Q: What surface does the binder cover on this target, a DUF1828 domain-containing protein?

A: It covers a stretch of strands, loops and helix where acidic side chains lie among aromatic ones. All structures and binding outcomes discussed here come from computation, not measurement.

Q: The target sequence is: MASNLCMVGNIEHLLVSYHKWLEEKTTWKQLKDWVEITTPYLDCHNDYIQIYLKQQGDSYILTDDSWTIDDLSQFSSLPDSAKWQRFLETTLNGFGVYKNNNAIYVETNQQNFALAKHNLIQAILAVNNFLITND

The starting binder, a nanobody, is: EVQLVESGGGVVQPGGSLRLSCAASGFSSDVYVLYWYRQAAGIERELIASIRIGRSGKYVKSVKGRFTISRDNSENTMYLQMNSLRAEDTGLYYCATRPPRVVSDSGADHWGQGTLVTVSS

In silico complex, binder last:
């Protein structure tokens, strides 16, 4: 009865087609000790966001290999230091990801991998958007 | 072991152009990232450009618009096209590389020996 009130026909098919598209557009390549994952998400240079995966014992590490922050700090002008520091702390803590030097990363396990990857990509996108918003 | 060999340096007048090459050997064709650094006399090496496979080149502000980094994966070679050269571009130019990392950063792991660029009238 209530399920018949959906105003968009084929909503389940549309959702499946999005997930299928996302799967098809996500690729990977083995580097020595790391897997490079290429996502369909775009950074501010119109390049696909790439993240790196390594198994470490029973856990996994996902990282952007410093690319996001290095792009802001080494190749572009940054806003004043206080604004940058507040933004970075708030954003990373908000998505539950960490920073070591300029590498944004998260440690996870098989059960939590999808959420951890999702949150890392969101953090990367938020940092990239900072450049656009503050240029 | 990865070996990097730079070439293409020389003497050029201000406003001139040079094209540097960096040949990699002992590397898989899947070389992850390549850098160009330069070092003027009496100062520390500075990063000037970088490129990853399948990505756009990135540049520091002092060279952006004048220098173009590219790579030829079929020959395991990276190039730096330098246009509109200035006296301050004089220095020893190195190519360098590193693997991905997350917990320890020490800059590049492998360096070439450098190629000298002199911009003088």
């Amino acid at each position: 009865m209530a399920s018949n009130l959906c105003m968009v026909g084929n909503i389940e098919h549309l959702l499946v087609s999005y997930h299928k598209w996302l799967e098809e557009k996500t690729t990977w390549k083995q580097l020595k000790d790391w897997v490079e994952i290429t996502t369909p998400y775009l950074d501010c240079h119109n390049d696909y966001i790439q993240i790196y995966l390594k198994q470490q014992g029973d856990s996994y590490i996902l990282t952007d290999d410093s690319w996001t922050i290095d792009d802001l700090s080494q190749f572009s002008s940054l806003p004043d230091s206080a604004k940058w520091q507040r933004f970075l702390e708030t954003t990373l803590n908000g998505f539950g990801v960490y920073k070591n030097n300029n590498a944004i990363y998260v440690e996870t396990n098989q059960q939590n991998f999808a959420l951890a990857k999702h949150n890392l990509i969101q953090a990367i996108l938020a940092v990239n958007n900072f450049l656009i918003t503050n240029d | 072991e990865v070996q990097l060999v730079e070439s293409g340096g020389g003497v050029v007048q201000p406003g001139g152009s040079l094209r540097l090459s960096c040949a990699a050997s002992g590397f898989s064709s899947d070389v992850y990232v390549l850098y160009w650094y330069r070092q003027a006399a009496g100062i520390e090496r500075e990063l000037i450009a970088s490129i990853r496979i399948g990505r756009s080149g990135k540049y520091v502000k002092s060279v952006k618009g004048r220098f173009t980094i590219s790579r030829d994966n079929s020959e395991n070679t990276m190039y730096l096209q330098m246009n509109s050269l200035r006296a301050e571009d004089t220095g020893l130019y190195y190519c360098a590389t590193r693997p991905p990392r997350v917990v320890s950063d020490s800059g590049a792991d492998h360096w070439g020996q450098g190629t000298l660029v002199t911009v003088s009238s």

How do they meet?

A: Numbering runs sequentially along each chain, with no antibody scheme. In the binder's CDR1, Tyr32 hydrogen-bonds to target Asp65. In CDR2, Arg55 and Lys58 form salt bridges with target Asp43 and Asp71. In CDR3, Arg98 pairs with Asp65, while Pro100 and Val102 rest against target Trp34.

Q: What does Y32D/V102W do?

A: The predicted effect is negative, so the starting design remains the current lead. Binder Tyr32 normally bonds to target Asp65, and Val102 sits among target Trp34, Ile61, Thr63 and Tyr105. Charge repulsion and crowding are plausible, but the mutant has no reliable pose to check.

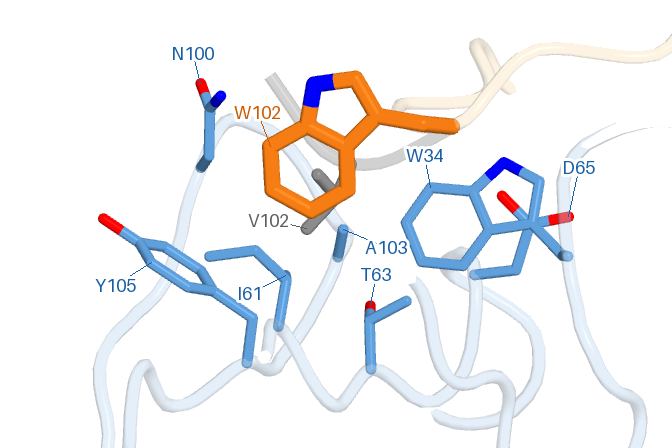
V102W is shown near target Trp34, Ile61, Thr63 and Tyr105, with the old side chain gray, the new one orange and target residues blue. Here and below, any dashes link polar atoms that lie close in one sampled model; the text follows the consensus of the predictions, so the two can differ.

Q: And K58R/P100V?

A: The modelled interaction gets much stronger, and this mutant becomes the current lead. Binder Arg58 keeps the contacts with target Asp71 and Phe75, trading Trp67 for His45. Val100 stays against target Trp34 and Tyr52 and reaches Asp65, giving up Leu31 and a backbone hydrogen bond. Framework Leu47 also meets target Gln74. Arginine's broad charged group may suit this acidic, aromatic patch, though either mutation could be responsible.

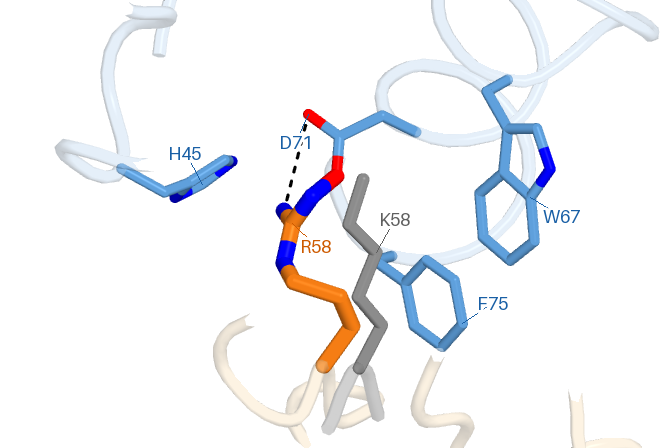
K58R is shown with target His45, Trp67, Asp71 and Phe75.

Q: How does R58F/R101Y fare on that lead?

A: It is predicted to be severely damaging. Phenylalanine cannot reproduce binder Arg58's salt bridge to target Asp71, whereas Arg101 bonds to target Asp65 through its backbone. That points toward position 58, but no dependable pose emerges to confirm it.

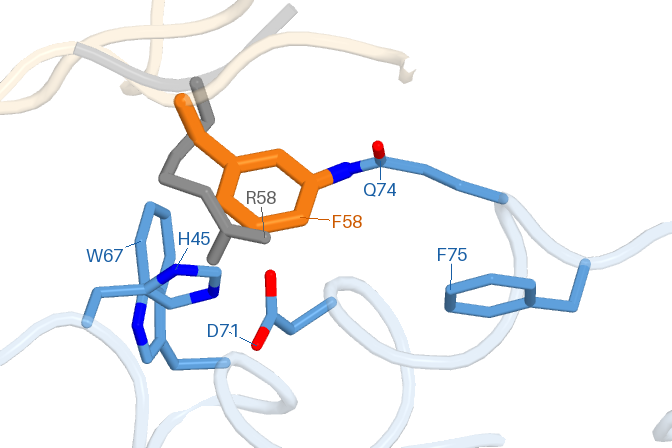
R58F appears beside target His45, Asp71 and Phe75.

Q: What about S56Y/V103E?

A: This mutant is far less likely to bind, by the model. Binder Ser56 hydrogen-bonds to target Asp47 through both backbone and side chain, while tyrosine merely leans on it. Position 103 only grazes target Asn100 either way, so the lost bonds seem the likelier cause.

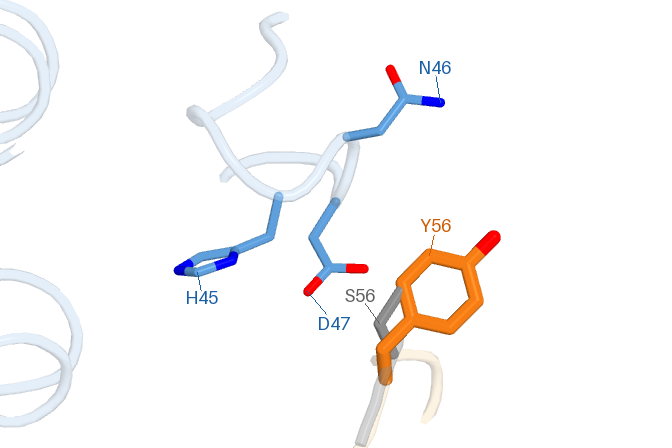
S56Y is drawn with target His45, Asn46 and Asp47.

Q: What happens with V33M/R98Y?

A: The modelled interaction gets weaker. Binder Met33 gains a contact with target Trp67, but Tyr98 loses the arginine's salt bridge and hydrogen bond to target Asp65. The pose shifts, and binder Tyr32 loses its bond to Asp65 too. The added nonpolar contact apparently cannot compensate.

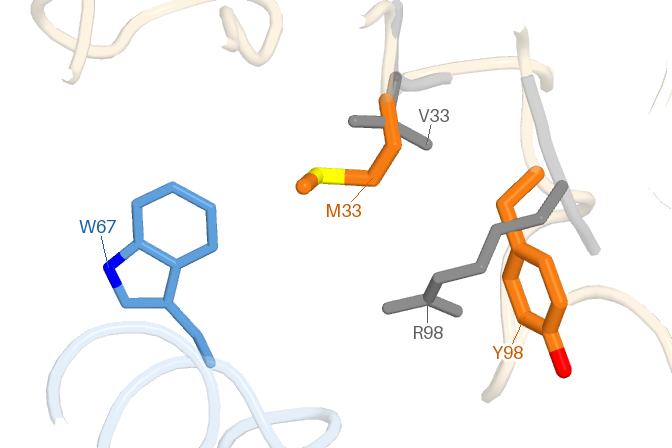
R98Y and V33M are shown with target Trp67, the old binder overlaid on the new pose.

Q: And R55S/R101S?

A: The pair is predicted to be neutral and is not carried forward. Binder Ser101 keeps the backbone bond to target Asp65, which needs no arginine side chain. Ser55 still touches target Asp47 but releases Gln50 and Tyr48. Binder Arg58 picks up salt bridges to target Asp43 and Asp47, perhaps offsetting that loss.

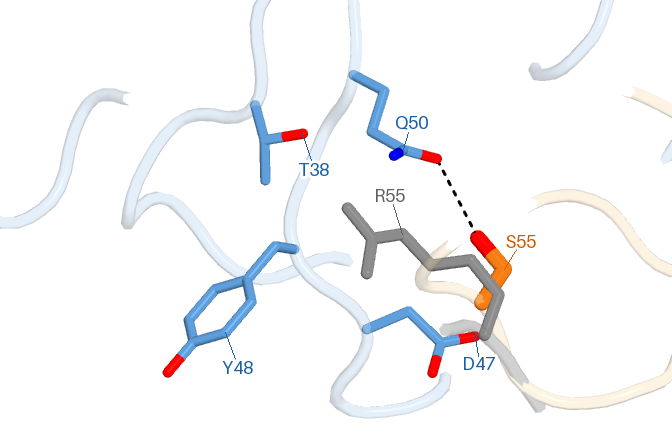
R55S appears with target Asp47, Tyr48 and Gln50.

Q: What comes of V33Q/R58Y?

A: The predicted effect is strongly negative. Binder Tyr58 stays against target His45 and Phe75 but cannot form the Asp71 salt bridge. In a shifted pose, binder Gln33 reaches target Trp67 and Arg98 pairs with target Asp70, while binder Tyr32 loses its hold. As with phenylalanine, a ring at 58 seems a poor substitute for charge.

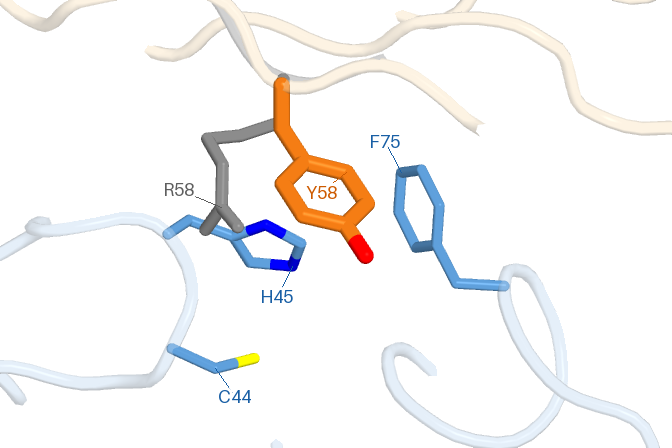
R58Y is shown near target His45 and Phe75, the old binder overlaid on the new pose.

Q: How about R58K/R98H?

A: It is predicted to be highly deleterious. Binder His98 makes no stable contact where arginine holds target Asp65, and Lys58 pairs with target Asp47 instead of Asp71. Binder Val100 and Val102 also slip from target Tyr52 and Tyr105, respectively. Both mutations may contribute.

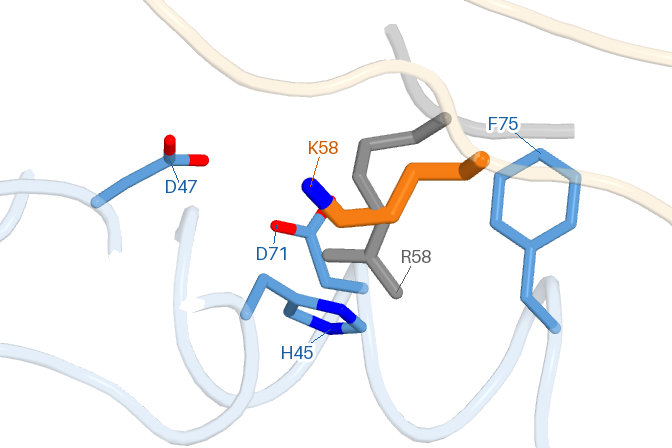
R58K is drawn with target His45, Asp47, Asp71 and Phe75.

Q: What does Y35K/R52G give?

A: A design less likely to bind, by the model. Binder Arg52 lies against target Trp67, which glycine hardly reaches, and Lys35 only brushes target Gln74 where tyrosine has no lasting contact. Binder Arg55 also loses its bond to the target's Tyr48 backbone. Removing the long side chain at 52 may loosen CDR2.

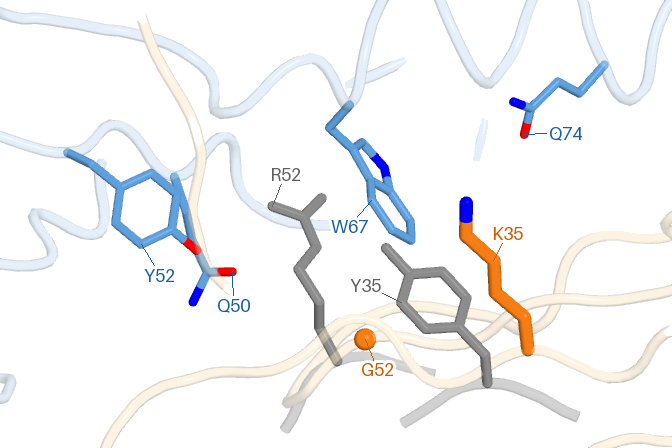
R52G and Y35K appear with target Tyr52, Trp67 and Gln74.

Q: And S56H/R101H?

A: The predicted effect is negative. Binder His56 retains the hydrogen bonds to target Asp47 and also presses against it, while His101 retains the backbone bond to target Asp65. The contacts do not explain the decline.

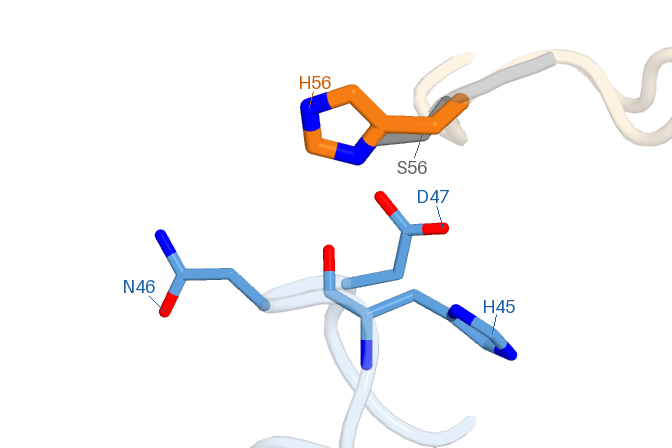
S56H is shown beside target His45, Asn46 and Asp47.

Q: What about R52Y/R55A?

A: The modelled interaction gets much weaker. The binder's new tyrosine keeps the contact with target Trp67 and hydrogen-bonds to Asp65, while Ala55 loses target Gln50 and Tyr48. Both mutations remove positive charge facing an acidic surface. Since serine is tolerated at 55 in another pairing, position 52 is the likelier cause.

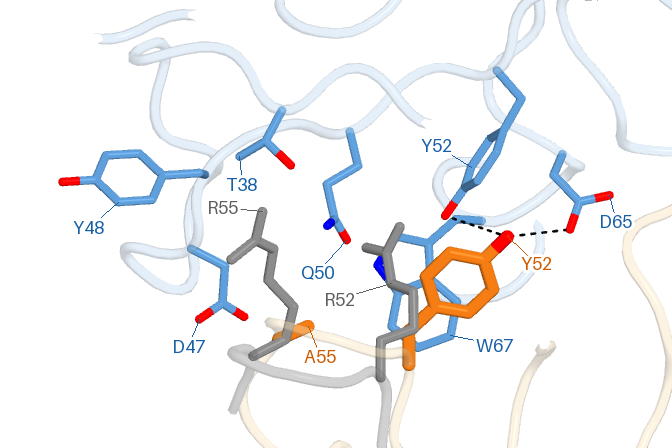
R52Y and R55A are drawn with target Asp47, Gln50, Asp65 and Trp67.

Q: How does I53R/S104D do?

A: It is predicted to be advantageous and becomes the current lead. Binder Ile53 only skims target Lys29 and Gln50, whereas Arg53 forms a salt bridge with Glu36 and bonds to Gln50 through its own backbone. These gains may outweigh the like charge of nearby Lys29. Position 104 makes no steady contact before or after, though an indirect effect is possible, as binder Val103 now meets target Tyr105.

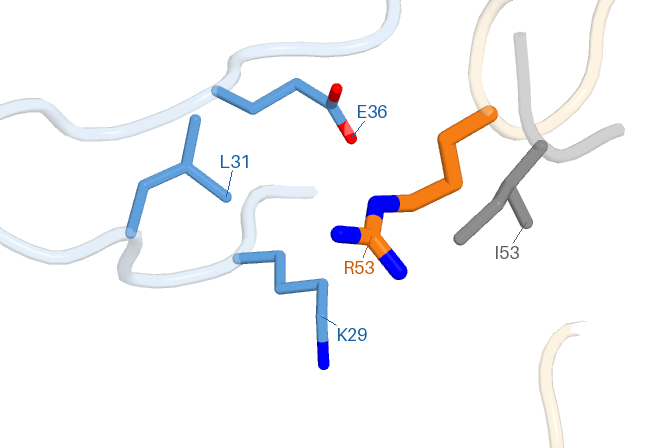
I53R appears with target Lys29, Leu31 and Glu36.

Q: What follows from Y32E/R52A?

A: Binding becomes far less likely, by the model. Binder Glu32 loses the tyrosine's hydrogen bond to target Asp65. In the current lead, binder Arg52 also forms a salt bridge with Asp65, but alanine keeps only the contact with target Trp67. Adding an acid while removing a base near that aspartate probably spoils the charge match.

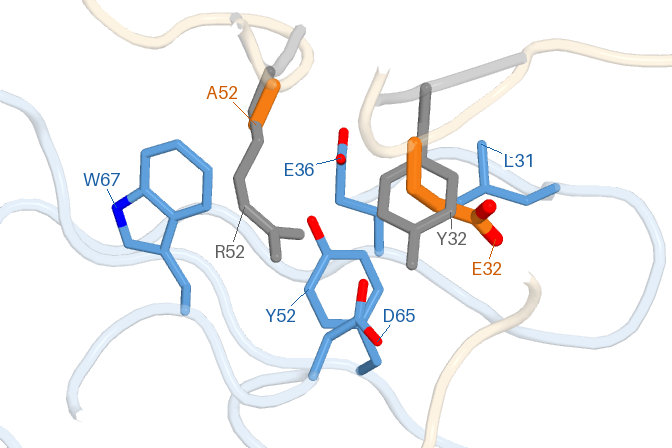
Y32E and R52A are shown with target Leu31, Tyr52, Asp65 and Trp67.

Q: And R55K/S56T?

A: These are predicted to be tolerated, leaving the current lead in place. Binder Lys55 reproduces arginine's contacts, including the salt bridge to target Asp43, and Thr56 keeps the hydrogen bonds to target Asp47. Preserving the charge and the hydroxyl appears sufficient.

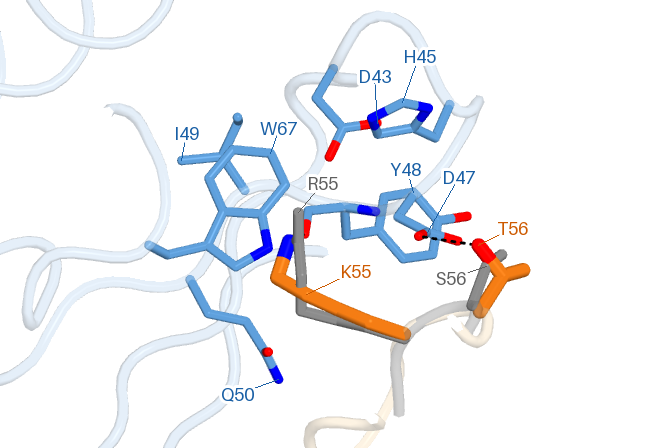
R55K and S56T are drawn with target Asp43, Asp47, Tyr48 and Trp67.

Q: What does V31D/V102D do?

A: The predicted effect is positive, making this the current lead. Binder Asp102 exchanges valine's contacts with target Trp34, Thr63, Asn100 and Tyr105 for a salt bridge to Lys54. Binder Asp31 touches target Leu31, where valine has no steady partner. Binder Asp30 and Arg52 also gain contacts with target Lys29 and Tyr52, respectively. The new charge pair may repay the lost nonpolar contact, but the mutations' effects cannot be separated.

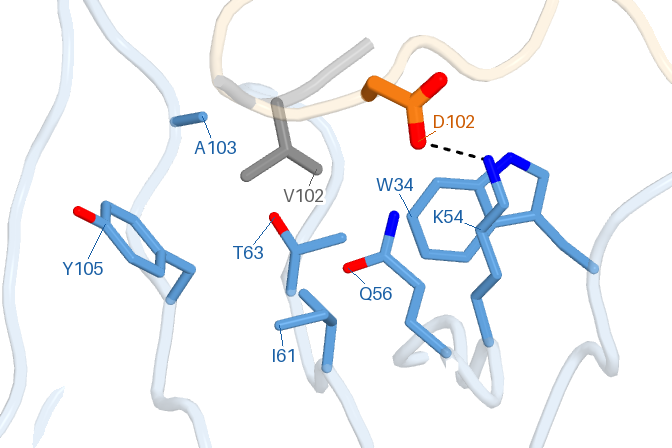
V102D appears among target Trp34, Lys54, Thr63 and Tyr105.

Q: How about R52K/R55K?

A: The modelled interaction is essentially unchanged, so the arginines stay. Binder Lys52 keeps the hydrogen bond to target Tyr52 and the contact with Trp67, although the Asp65 salt bridge goes. Lys55 still pairs with target Asp43. A long, positive side chain at 52 may matter more than that particular bridge.

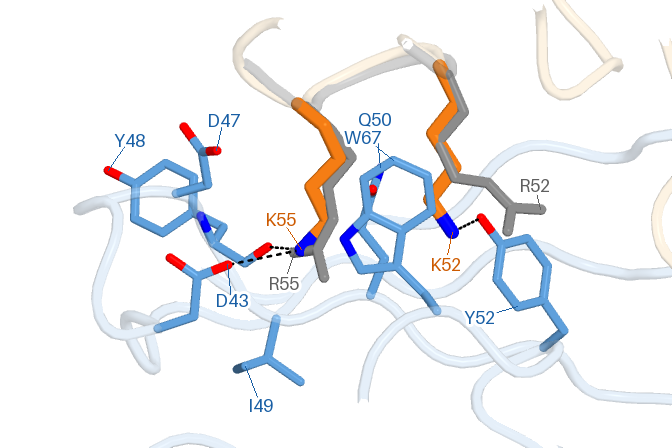
R55K and R52K are shown with target Asp43, Asp47, Tyr52 and Trp67.

Q: And S56T/S106V?

A: The predicted effect is neutral, and neither mutation is kept. Binder Thr56 again preserves serine's bonds to target Asp47. Binder Ser106 has no stable partner and valine scarcely reaches target Asn101, so the interface changes little.

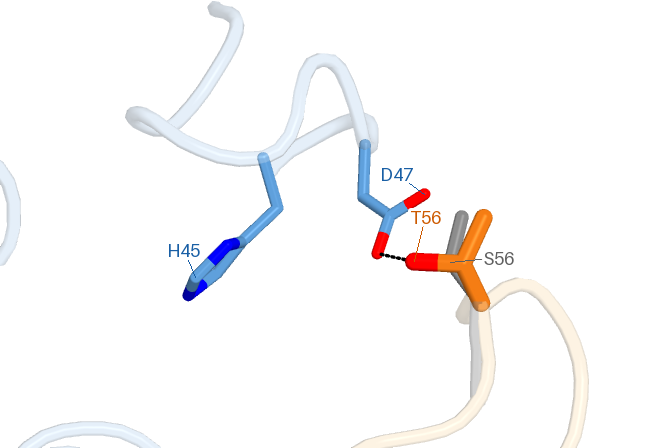
S56T is drawn beside target His45 and Asp47.

Q: Which design comes out best overall?

A: The one carrying V31D/I53R/K58R/P100V/V102D/S104D. By the model, it is far more likely to bind than the starting nanobody, and its interface is predicted with confidence.

Its sequence is: EVQLVESGGGVVQPGGSLRLSCAASGFSSDDYVLYWYRQAAGIERELIASIRRGRSGRYVKSVKGRFTISRDNSENTMYLQMNSLRAEDTGLYYCATRPVRDVDDSGADHWGQGTLVTVSS

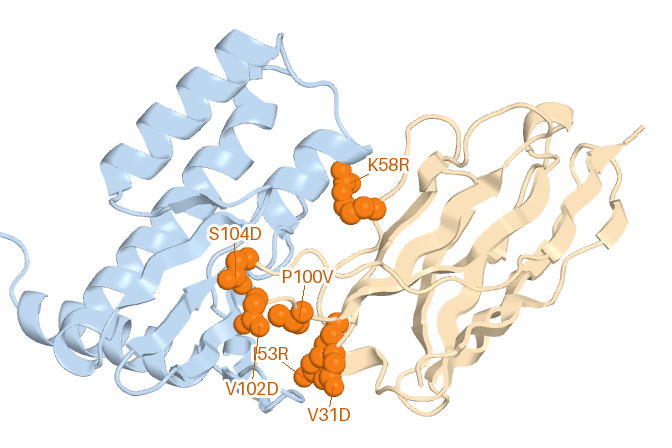
The whole final complex is shown with the target pale blue, the binder pale orange and side chains that differ from the start as orange spheres.

Q: What does this target want from a binder?

A: The predictions favor positive side chains facing its acidic residues. The best supported are binder Arg58, against target Asp71, His45 and Phe75; Arg98, paired with target Asp65; and arginine or lysine at 52, beside target Tyr52 and Trp67. Arg53 adds a bridge to target Glu36, while position 55, near target Asp43, accepts lysine or even serine.

They also favor serine or threonine at binder position 56 for target Asp47, valine at 100 against target Trp34 and Tyr52, and aspartate at 102 opposite target Lys54, alongside aspartate at 31. Position 101 makes its contact through the backbone.

They disfavor acids at binder position 32, aromatic rings at 56, 58 or 98, and uncharged residues at 52. Because every mutant combines two mutations, these preferences for individual positions remain inferences.